# A minibinder against an EAL domain-containing protein from Sharpea

Target, the Sharpea EAL domain-containing protein (possibly a single domain of it): MISSGEFTSILEKRGKIRKLDGYVFEEVCKMEMKLLEEGHALPISVNLSCVSVYDDNVADAYDDMAMKCGNIIKYLPIEITENAAVSDMKIHKLAQKLTKYGFVLHMDDFGAVFLLLRH

Starting minibinder: QDDEIFDLIEELIDAFDEGDTEKVKKVAKKLAKELKSSEPSPDVEEAVSEIAMLMRIKRIQGGHTDKREIRRLFRMADKSSAAELLEIVLER

The predicted pose of the binder on its target:
Amino acid sequence: MISSGEFTSILEKRGKIRKLDGYVFEEVCKMEMKLLEEGHALPISVNLSCVSVYDDNVADAYDDMAMKCGNIIKYLPIEITENAAVSDMKIHKLAQKLTKYGFVLHMDDFGAVFLLLRH
Amino acid sequence: QDDEIFDLIEELIDAFDEGDTEKVKKVAKKLAKELKSSEPSPDVEEAVSEIAMLMRIKRIQGGHTDKREIRRLFRMADKSSAAELLEIVLER
Repeated sequence: MISSGEFTSILEKRGKIRKLDGYVFEEVCKMEMKLLEEGHALPISVNLSCVSVYDDNVADAYDDMAMKCGNIIKYLPIEITENAAVSDMKIHKLAQKLTKYGFVLHMDDFGAVFLLLRH
Repeated sequence: QDDEIFDLIEELIDAFDEGDTEKVKKVAKKLAKELKSSEPSPDVEEAVSEIAMLMRIKRIQGGHTDKREIRRLFRMADKSSAAELLEIVLER
């Protein structure tokens, strides 16, 4: 179904997407910190890619980065879409960890997953 | 192809890191053109959504912006294609 060359290309693209997610999140954190200092802070949703869902350390990395920028976590809602959801269990564990750190989650396209989080 | 789009995305990020505003504009225009001329894969769409976010952030950083303008920029994100968002952000 997928050749060896196609699999390698897929992994390369997903590695680039994971790096991009991290870069964008860092820039949002810096912006929110500046907006807070200027009295203009408001929530700005940050998208979480499906590749980042597979990174077991992403919640810890995001918490560490947000904490370096001060008390901004409540201004960083995290959006998870159906394209990012590969496994209900993976999403559930990630969502619990992010919620434990204080992140607000937006799951517009994950009705079933969202219901699991409520239980 | 996807490879060309991802190469442009990497070049765009590098231009942002270097603070090269003119290179940012040039690369973003090429990226917008490529996106209009092809049907991007889900991976490309995900990446371009993040680029649109980055362009909004950089516009806010480059100007004196109040809460209404910030809300306007991010409402546009919910309703526009990635290529359209890139062009809107580039008008400045």

Nothing here is measured in a lab: the structures are computed, and each effect is judged from the predicted interface.

## Helix 3 and its surroundings

Trial 1, D17L+E50L+Q61D, is predicted to weaken binding greatly, and the variant has no reliable pose. In the parent, binder D17 hydrogen-bonds to target Y23, E50 lies against target L20 near the like-charged D21, and Q61 grazes target E27 and K34. Leucine removes the repulsion at position 50 but also the hydrogen bond at 17. No single mutation can be blamed.

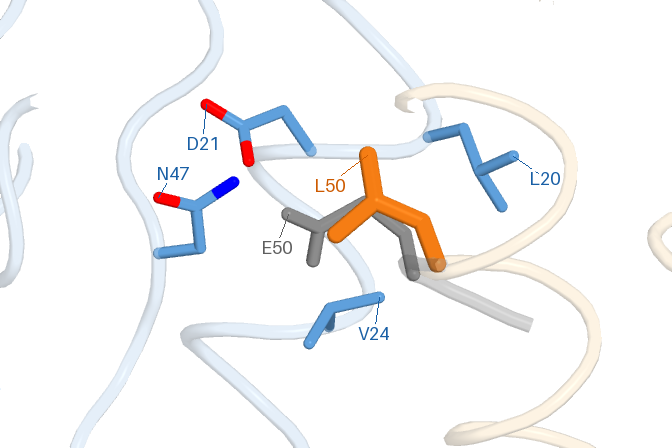
E50L with target L20, D21, V24 and N47; in the close-ups the old side chain is gray, the new one orange and target residues blue. In every panel, a dashed line is a polar contact in that particular model; the description keeps to bonds found in a majority of the models.

Trial 2, A77K, is predicted to strengthen binding, and this variant becomes the parent. Neither residue at this loop position steadily touches the target. Binder Q61 now rests on target K34, but the contacts do not show how the lysine helps.

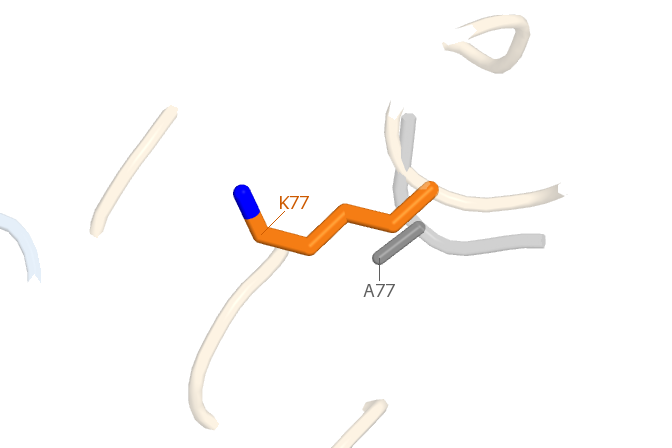
A77K, with no target residue near enough to draw.

In trial 3, K58L is predicted to diminish binding sharply. Binder K58 forms a salt bridge with target E27 and lies against M31. Leucine could suit the methionine but cannot pair with the glutamate, which may be why no dependable pose remains.

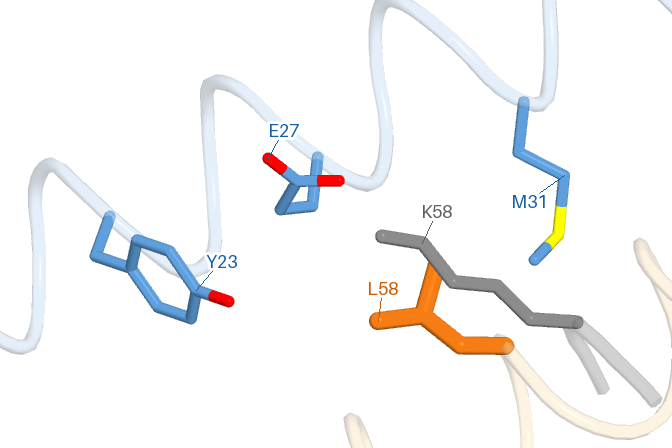
K58L with target Y23, E27 and M31.

A47P, in trial 4, is also predicted to weaken binding greatly, leaving the pose uncertain. Binder A47 sits within helix 3, against target L20. Proline lacks the backbone amide hydrogen that a helix needs, so it probably distorts this contact surface.

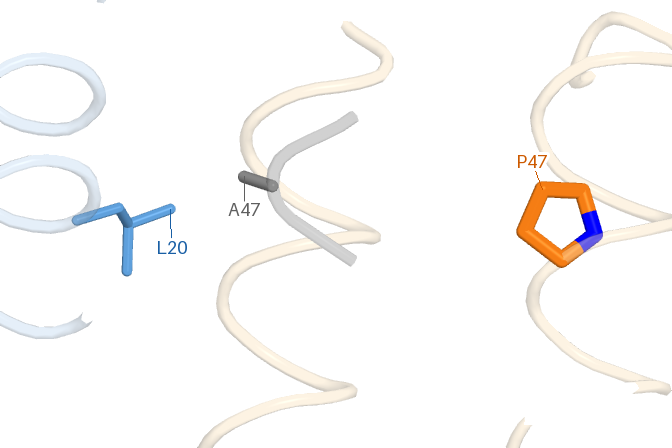
A47P with target L20, the variant laid onto the parent's pose.

Trial 5 combines I13V+P42F+K58R and is predicted to diminish binding severely. No trustworthy pose emerges. Valine shortens binder I13, which touches target Y23, while phenylalanine adds bulk at a position with no steady contact. Arginine keeps the charge that pairs with target E27, so either that charge is not enough or the other mutations do the harm.

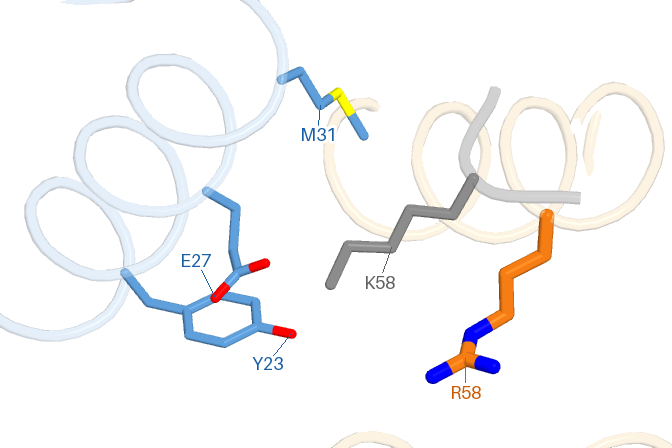
K58R with target Y23, E27 and M31, the variant laid onto the parent's pose.

## Helix 1 and the loop at position 65

Trial 6, I9L, is predicted to weaken binding. Both isomers touch target L20. Elsewhere, binder I51 gains contact with target Y23, and Q61 loses target K34. The different branching may subtly alter how the helices sit, though the local contact explains little.

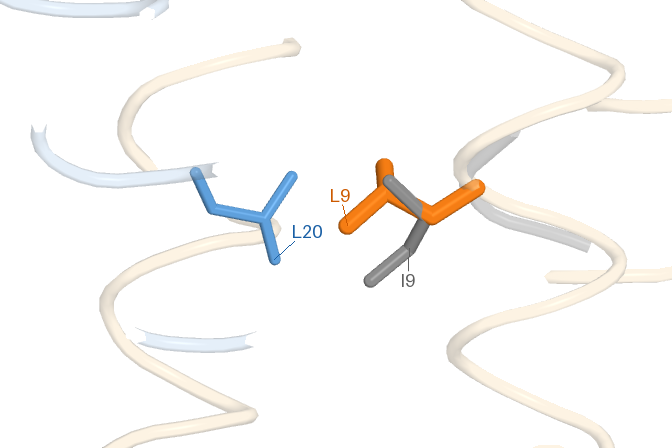
I9L with target L20.

In trial 7, D2Q is predicted to weaken binding greatly. Binder D2 forms a salt bridge with target K13, whereas neutral glutamine makes no lasting contact. The pose shifts: binder F6 leaves target K16, I17 and L20, while binder E10 reaches target K13 and binder I13 reaches K16 and L20. The charge pair appears to hold helix 1 in register.

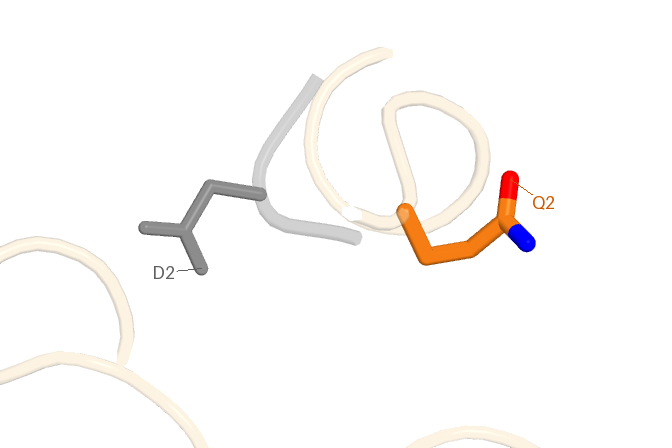
D2Q, with the parent laid onto the new pose and no target residue near enough to draw.

Trial 8, I13F+T65Y, is predicted to diminish binding. The phenylalanine keeps target Y23 and adds L20. The tyrosine keeps target L35 but gives up threonine's contact with H40 and its hydrogen bond to E38. As the pose moves, binder D2 loses its salt bridge to target K13, while D3 and E10 gain bridges to target K13 and K16. Either larger ring could be responsible.

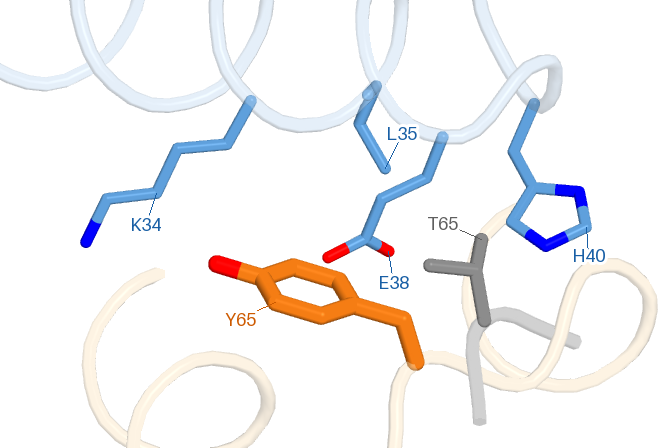
T65Y with target K34, L35, E38 and H40.

## Along helices 3 and 4

P42N+I51N, in trial 9, is predicted to weaken binding drastically, with no convincing pose. Binder P42 has no steady contact, and I51 only brushes target L20 and V24. A polar asparagine may suit those hydrophobic neighbors poorly or destabilize helix 3, but its effect is not isolated.

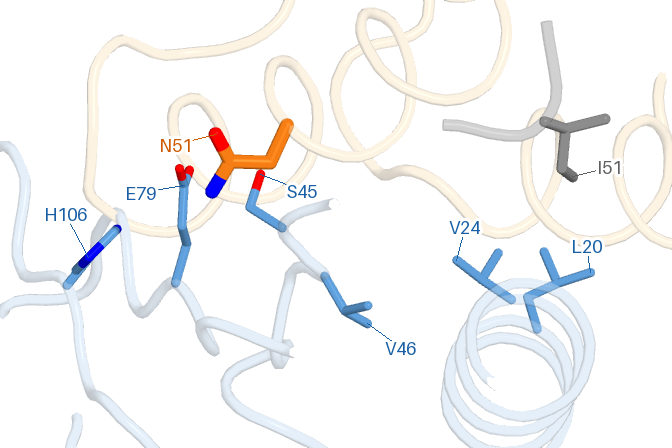
I51N with target L20, V24, S45 and V46 among the residues drawn, the variant laid onto the parent's pose.

Trial 10, D43N+R71E, is predicted to diminish binding. Binder D43 rests on target I17 and S49, which asparagine hardly reaches. Position 71 keeps its contact with target L42 despite the charge reversal. The looser fit at 43 is one plausible cause.

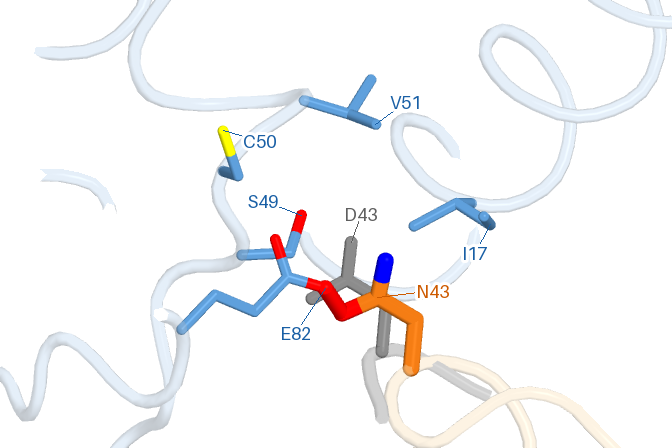
D43N with target I17, S49, C50, V51 and E82.

In trial 11, I9L+E46D+T65V is predicted to weaken binding greatly. Position 9 loses target L20, and the shorter acid at 46 loses target N47. Valine cannot make threonine's hydrogen bond to target E38 and only skims L35 and H40. The salt bridge from binder D2 to target K13 also goes. I9L is unfavorable alone, so the others' share is unclear.

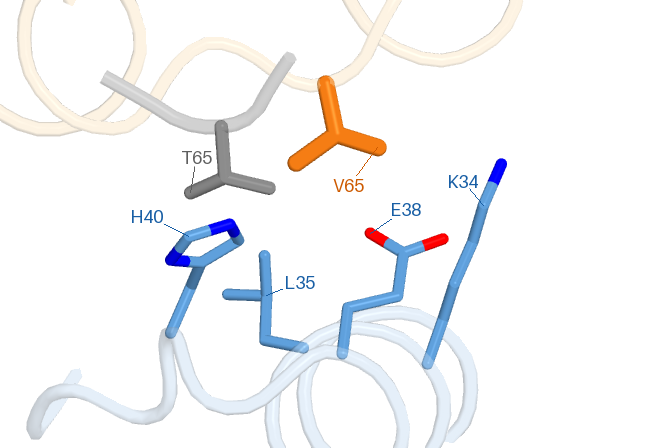
T65V with target K34, L35, E38 and H40.

Trial 12, I70V, is predicted to diminish binding. Both side chains lie on target L42, but valine is one carbon smaller and presumably fills this hydrophobic contact less fully.

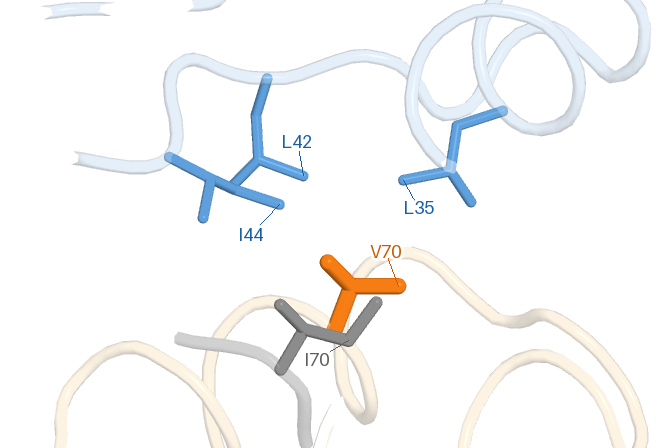
I70V with target L35, L42 and I44.

A47I+L54Y, in trial 13, is predicted to weaken binding severely, and no reliable pose is found. Binder A47 faces target L20, and L54 fits against target V24, E27 and M31. Both mutations add bulk where the helices already meet, which suggests crowding at one or both sites.

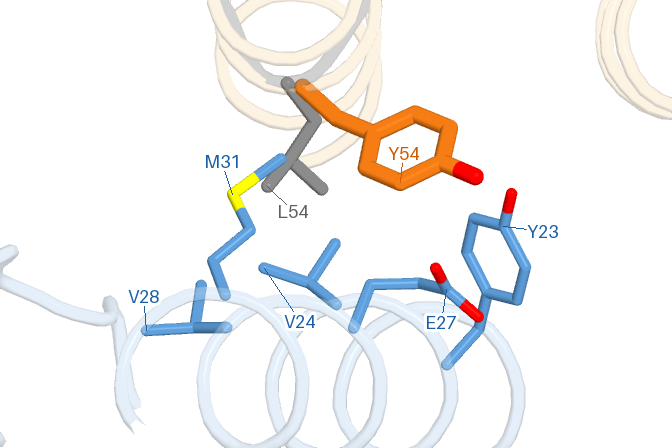
L54Y with target Y23, V24, E27, V28 and M31, the variant laid onto the parent's pose.

Trial 14, D43K+E50V+Q61W, is predicted to diminish binding greatly and leaves the pose unresolved. Lysine reverses the charge beside target I17 and S49. Valine cannot form the hydrogen bond from binder E50 to the target's N47 backbone. Tryptophan puts a large ring where Q61 meets target M31 and K34. Any of these could contribute.

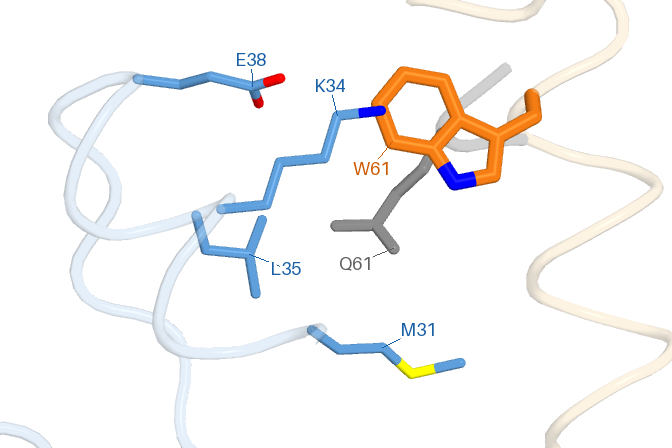
Q61W with target M31, K34, L35 and E38, the variant laid onto the parent's pose.

## Around the target's D21 and Y23

Trial 15, D17A+E50K+I60M, is predicted to boost binding, and all three mutations pass into the new parent. Lysine turns the repulsion from target D21 into a salt bridge, keeps V24 and the N47 backbone hydrogen bond, and adds L20. Methionine reaches target M31, which isoleucine did not steadily touch. Position 17 only grazes target Y23, before and after.

The pose shifts too. Binder F16 meets target Y23, and binder I13 takes up target L20 as F6 and I9 leave it. The charge reversal is an attractive explanation, but it is not tested alone.

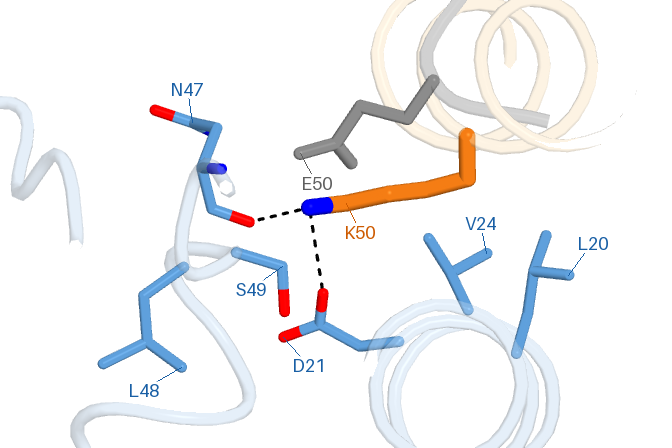
E50K with target L20, D21, V24, N47, L48 and S49, the parent laid onto the new pose.

I51V+T65K, in trial 16, is predicted to strengthen binding further and is carried forward. Valine gives up isoleucine's contact with target L20. In this pose, threonine and lysine alike only brush target H40. The contacts do not account for the gain.

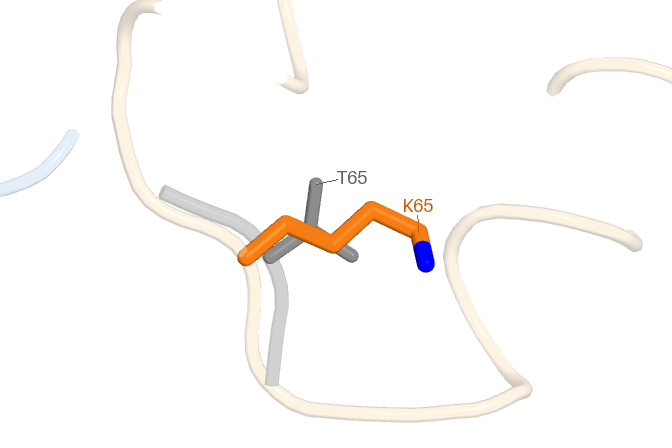
T65K, with no target residue near enough to draw.

Trial 17, F16A+K36L, is predicted to weaken binding. Binder F16 lies against target Y23 and E27, and alanine reaches neither. Position 36 has no steady target contact either way, making the lost ring the likelier cause.

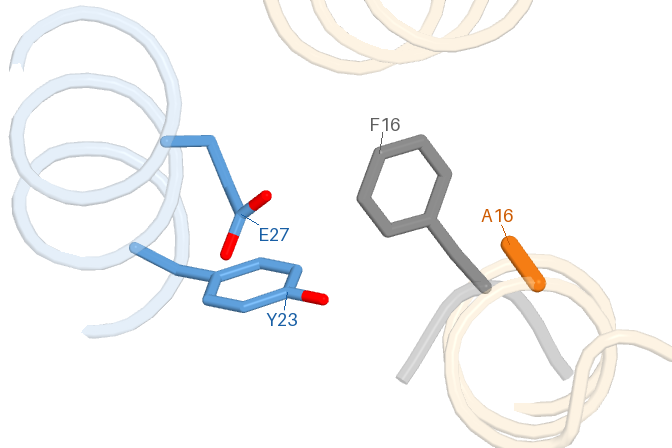
F16A with target Y23 and E27.

In trial 18, F16M alone is predicted to diminish binding. Methionine also fails to hold target Y23 and E27, and binder I13 loses Y23 as well. Hydrophobicity alone seems insufficient here; a broad, rigid ring appears to fit better.

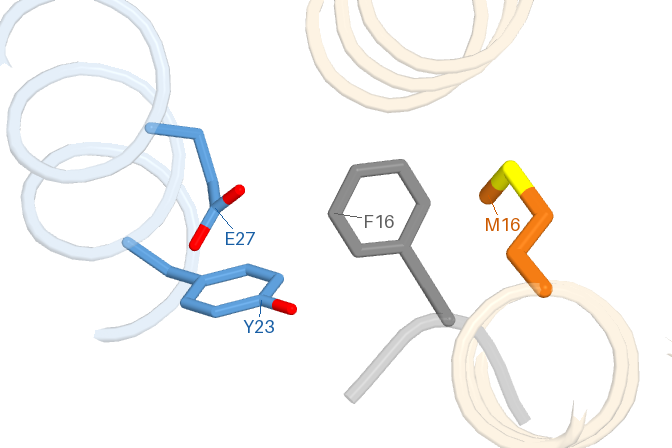
F16M with target Y23 and E27.

Trial 19, E22K+E45Q+I57G, is predicted to weaken binding greatly, leaving no credible pose. Neither binder glutamate steadily touches the target, whereas I57 covers target E27, V28 and M31. Glycine removes that side chain and favors helices poorly, so it is the leading suspect, though the charge changes may matter too.

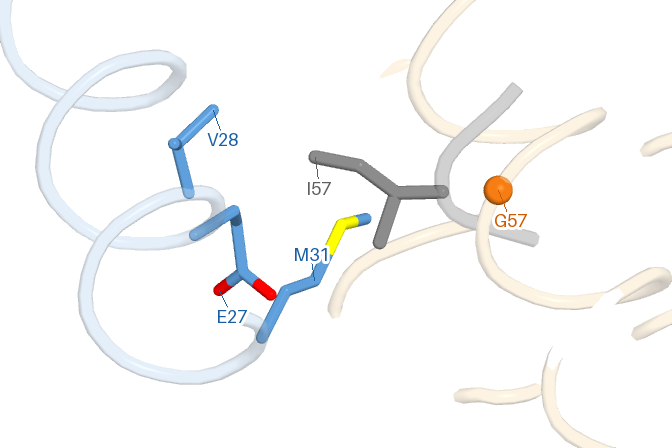
I57G with target E27, V28 and M31.

## The whole interface

The best design comes from trial 16 and carries D17A+E50K+I51V+I60M+T65K+A77K. It is predicted to bind far more strongly than the starting design, with a confidently modelled interface.

Its sequence: QDDEIFDLIEELIDAFAEGDTEKVKKVAKKLAKELKSSEPSPDVEEAVSKVAMLMRIKRMQGGHKDKREIRRLFRMKDKSSAAELLEIVLER

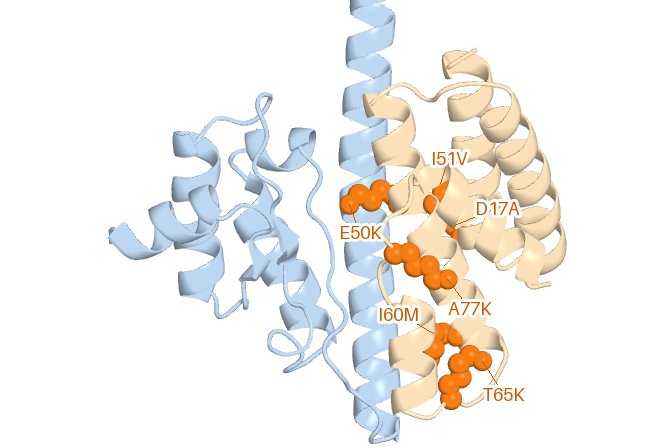
The final complex, with the target pale blue, the binder pale orange and side chains that differ from the start as orange spheres.

The predictions favor a hydrophobic strip with complementary charges alongside it. Binder F6 covers target K13, K16 and I17, while binder I13 and an aromatic ring at 16 meet target Y23. Binder M53, L54, I57 and M60 follow the target helix from V24 to L35. On helix 4, isoleucine is preferred to valine at 70, against target L35 and L42, and F74 meets target M31 and I44.

Acids at binder positions 2, 3, 10 and 43 pair with the target's basic K13, K16 and R14, with the clearest evidence for D2. Lysine at 50 complements target D21, and binder E46 and K50 hydrogen-bond to the target backbone. Lysine is also favored at 58, although its early salt bridge to target E27 is not among the final contacts.

The predictions disfavor neutralizing binder D2, placing proline within helix 3, and trimming F16 or I70. Glycine at 57, asparagine at 51 and extra bulk at 47 or 54 also look risky, though each is tested only alongside other mutations.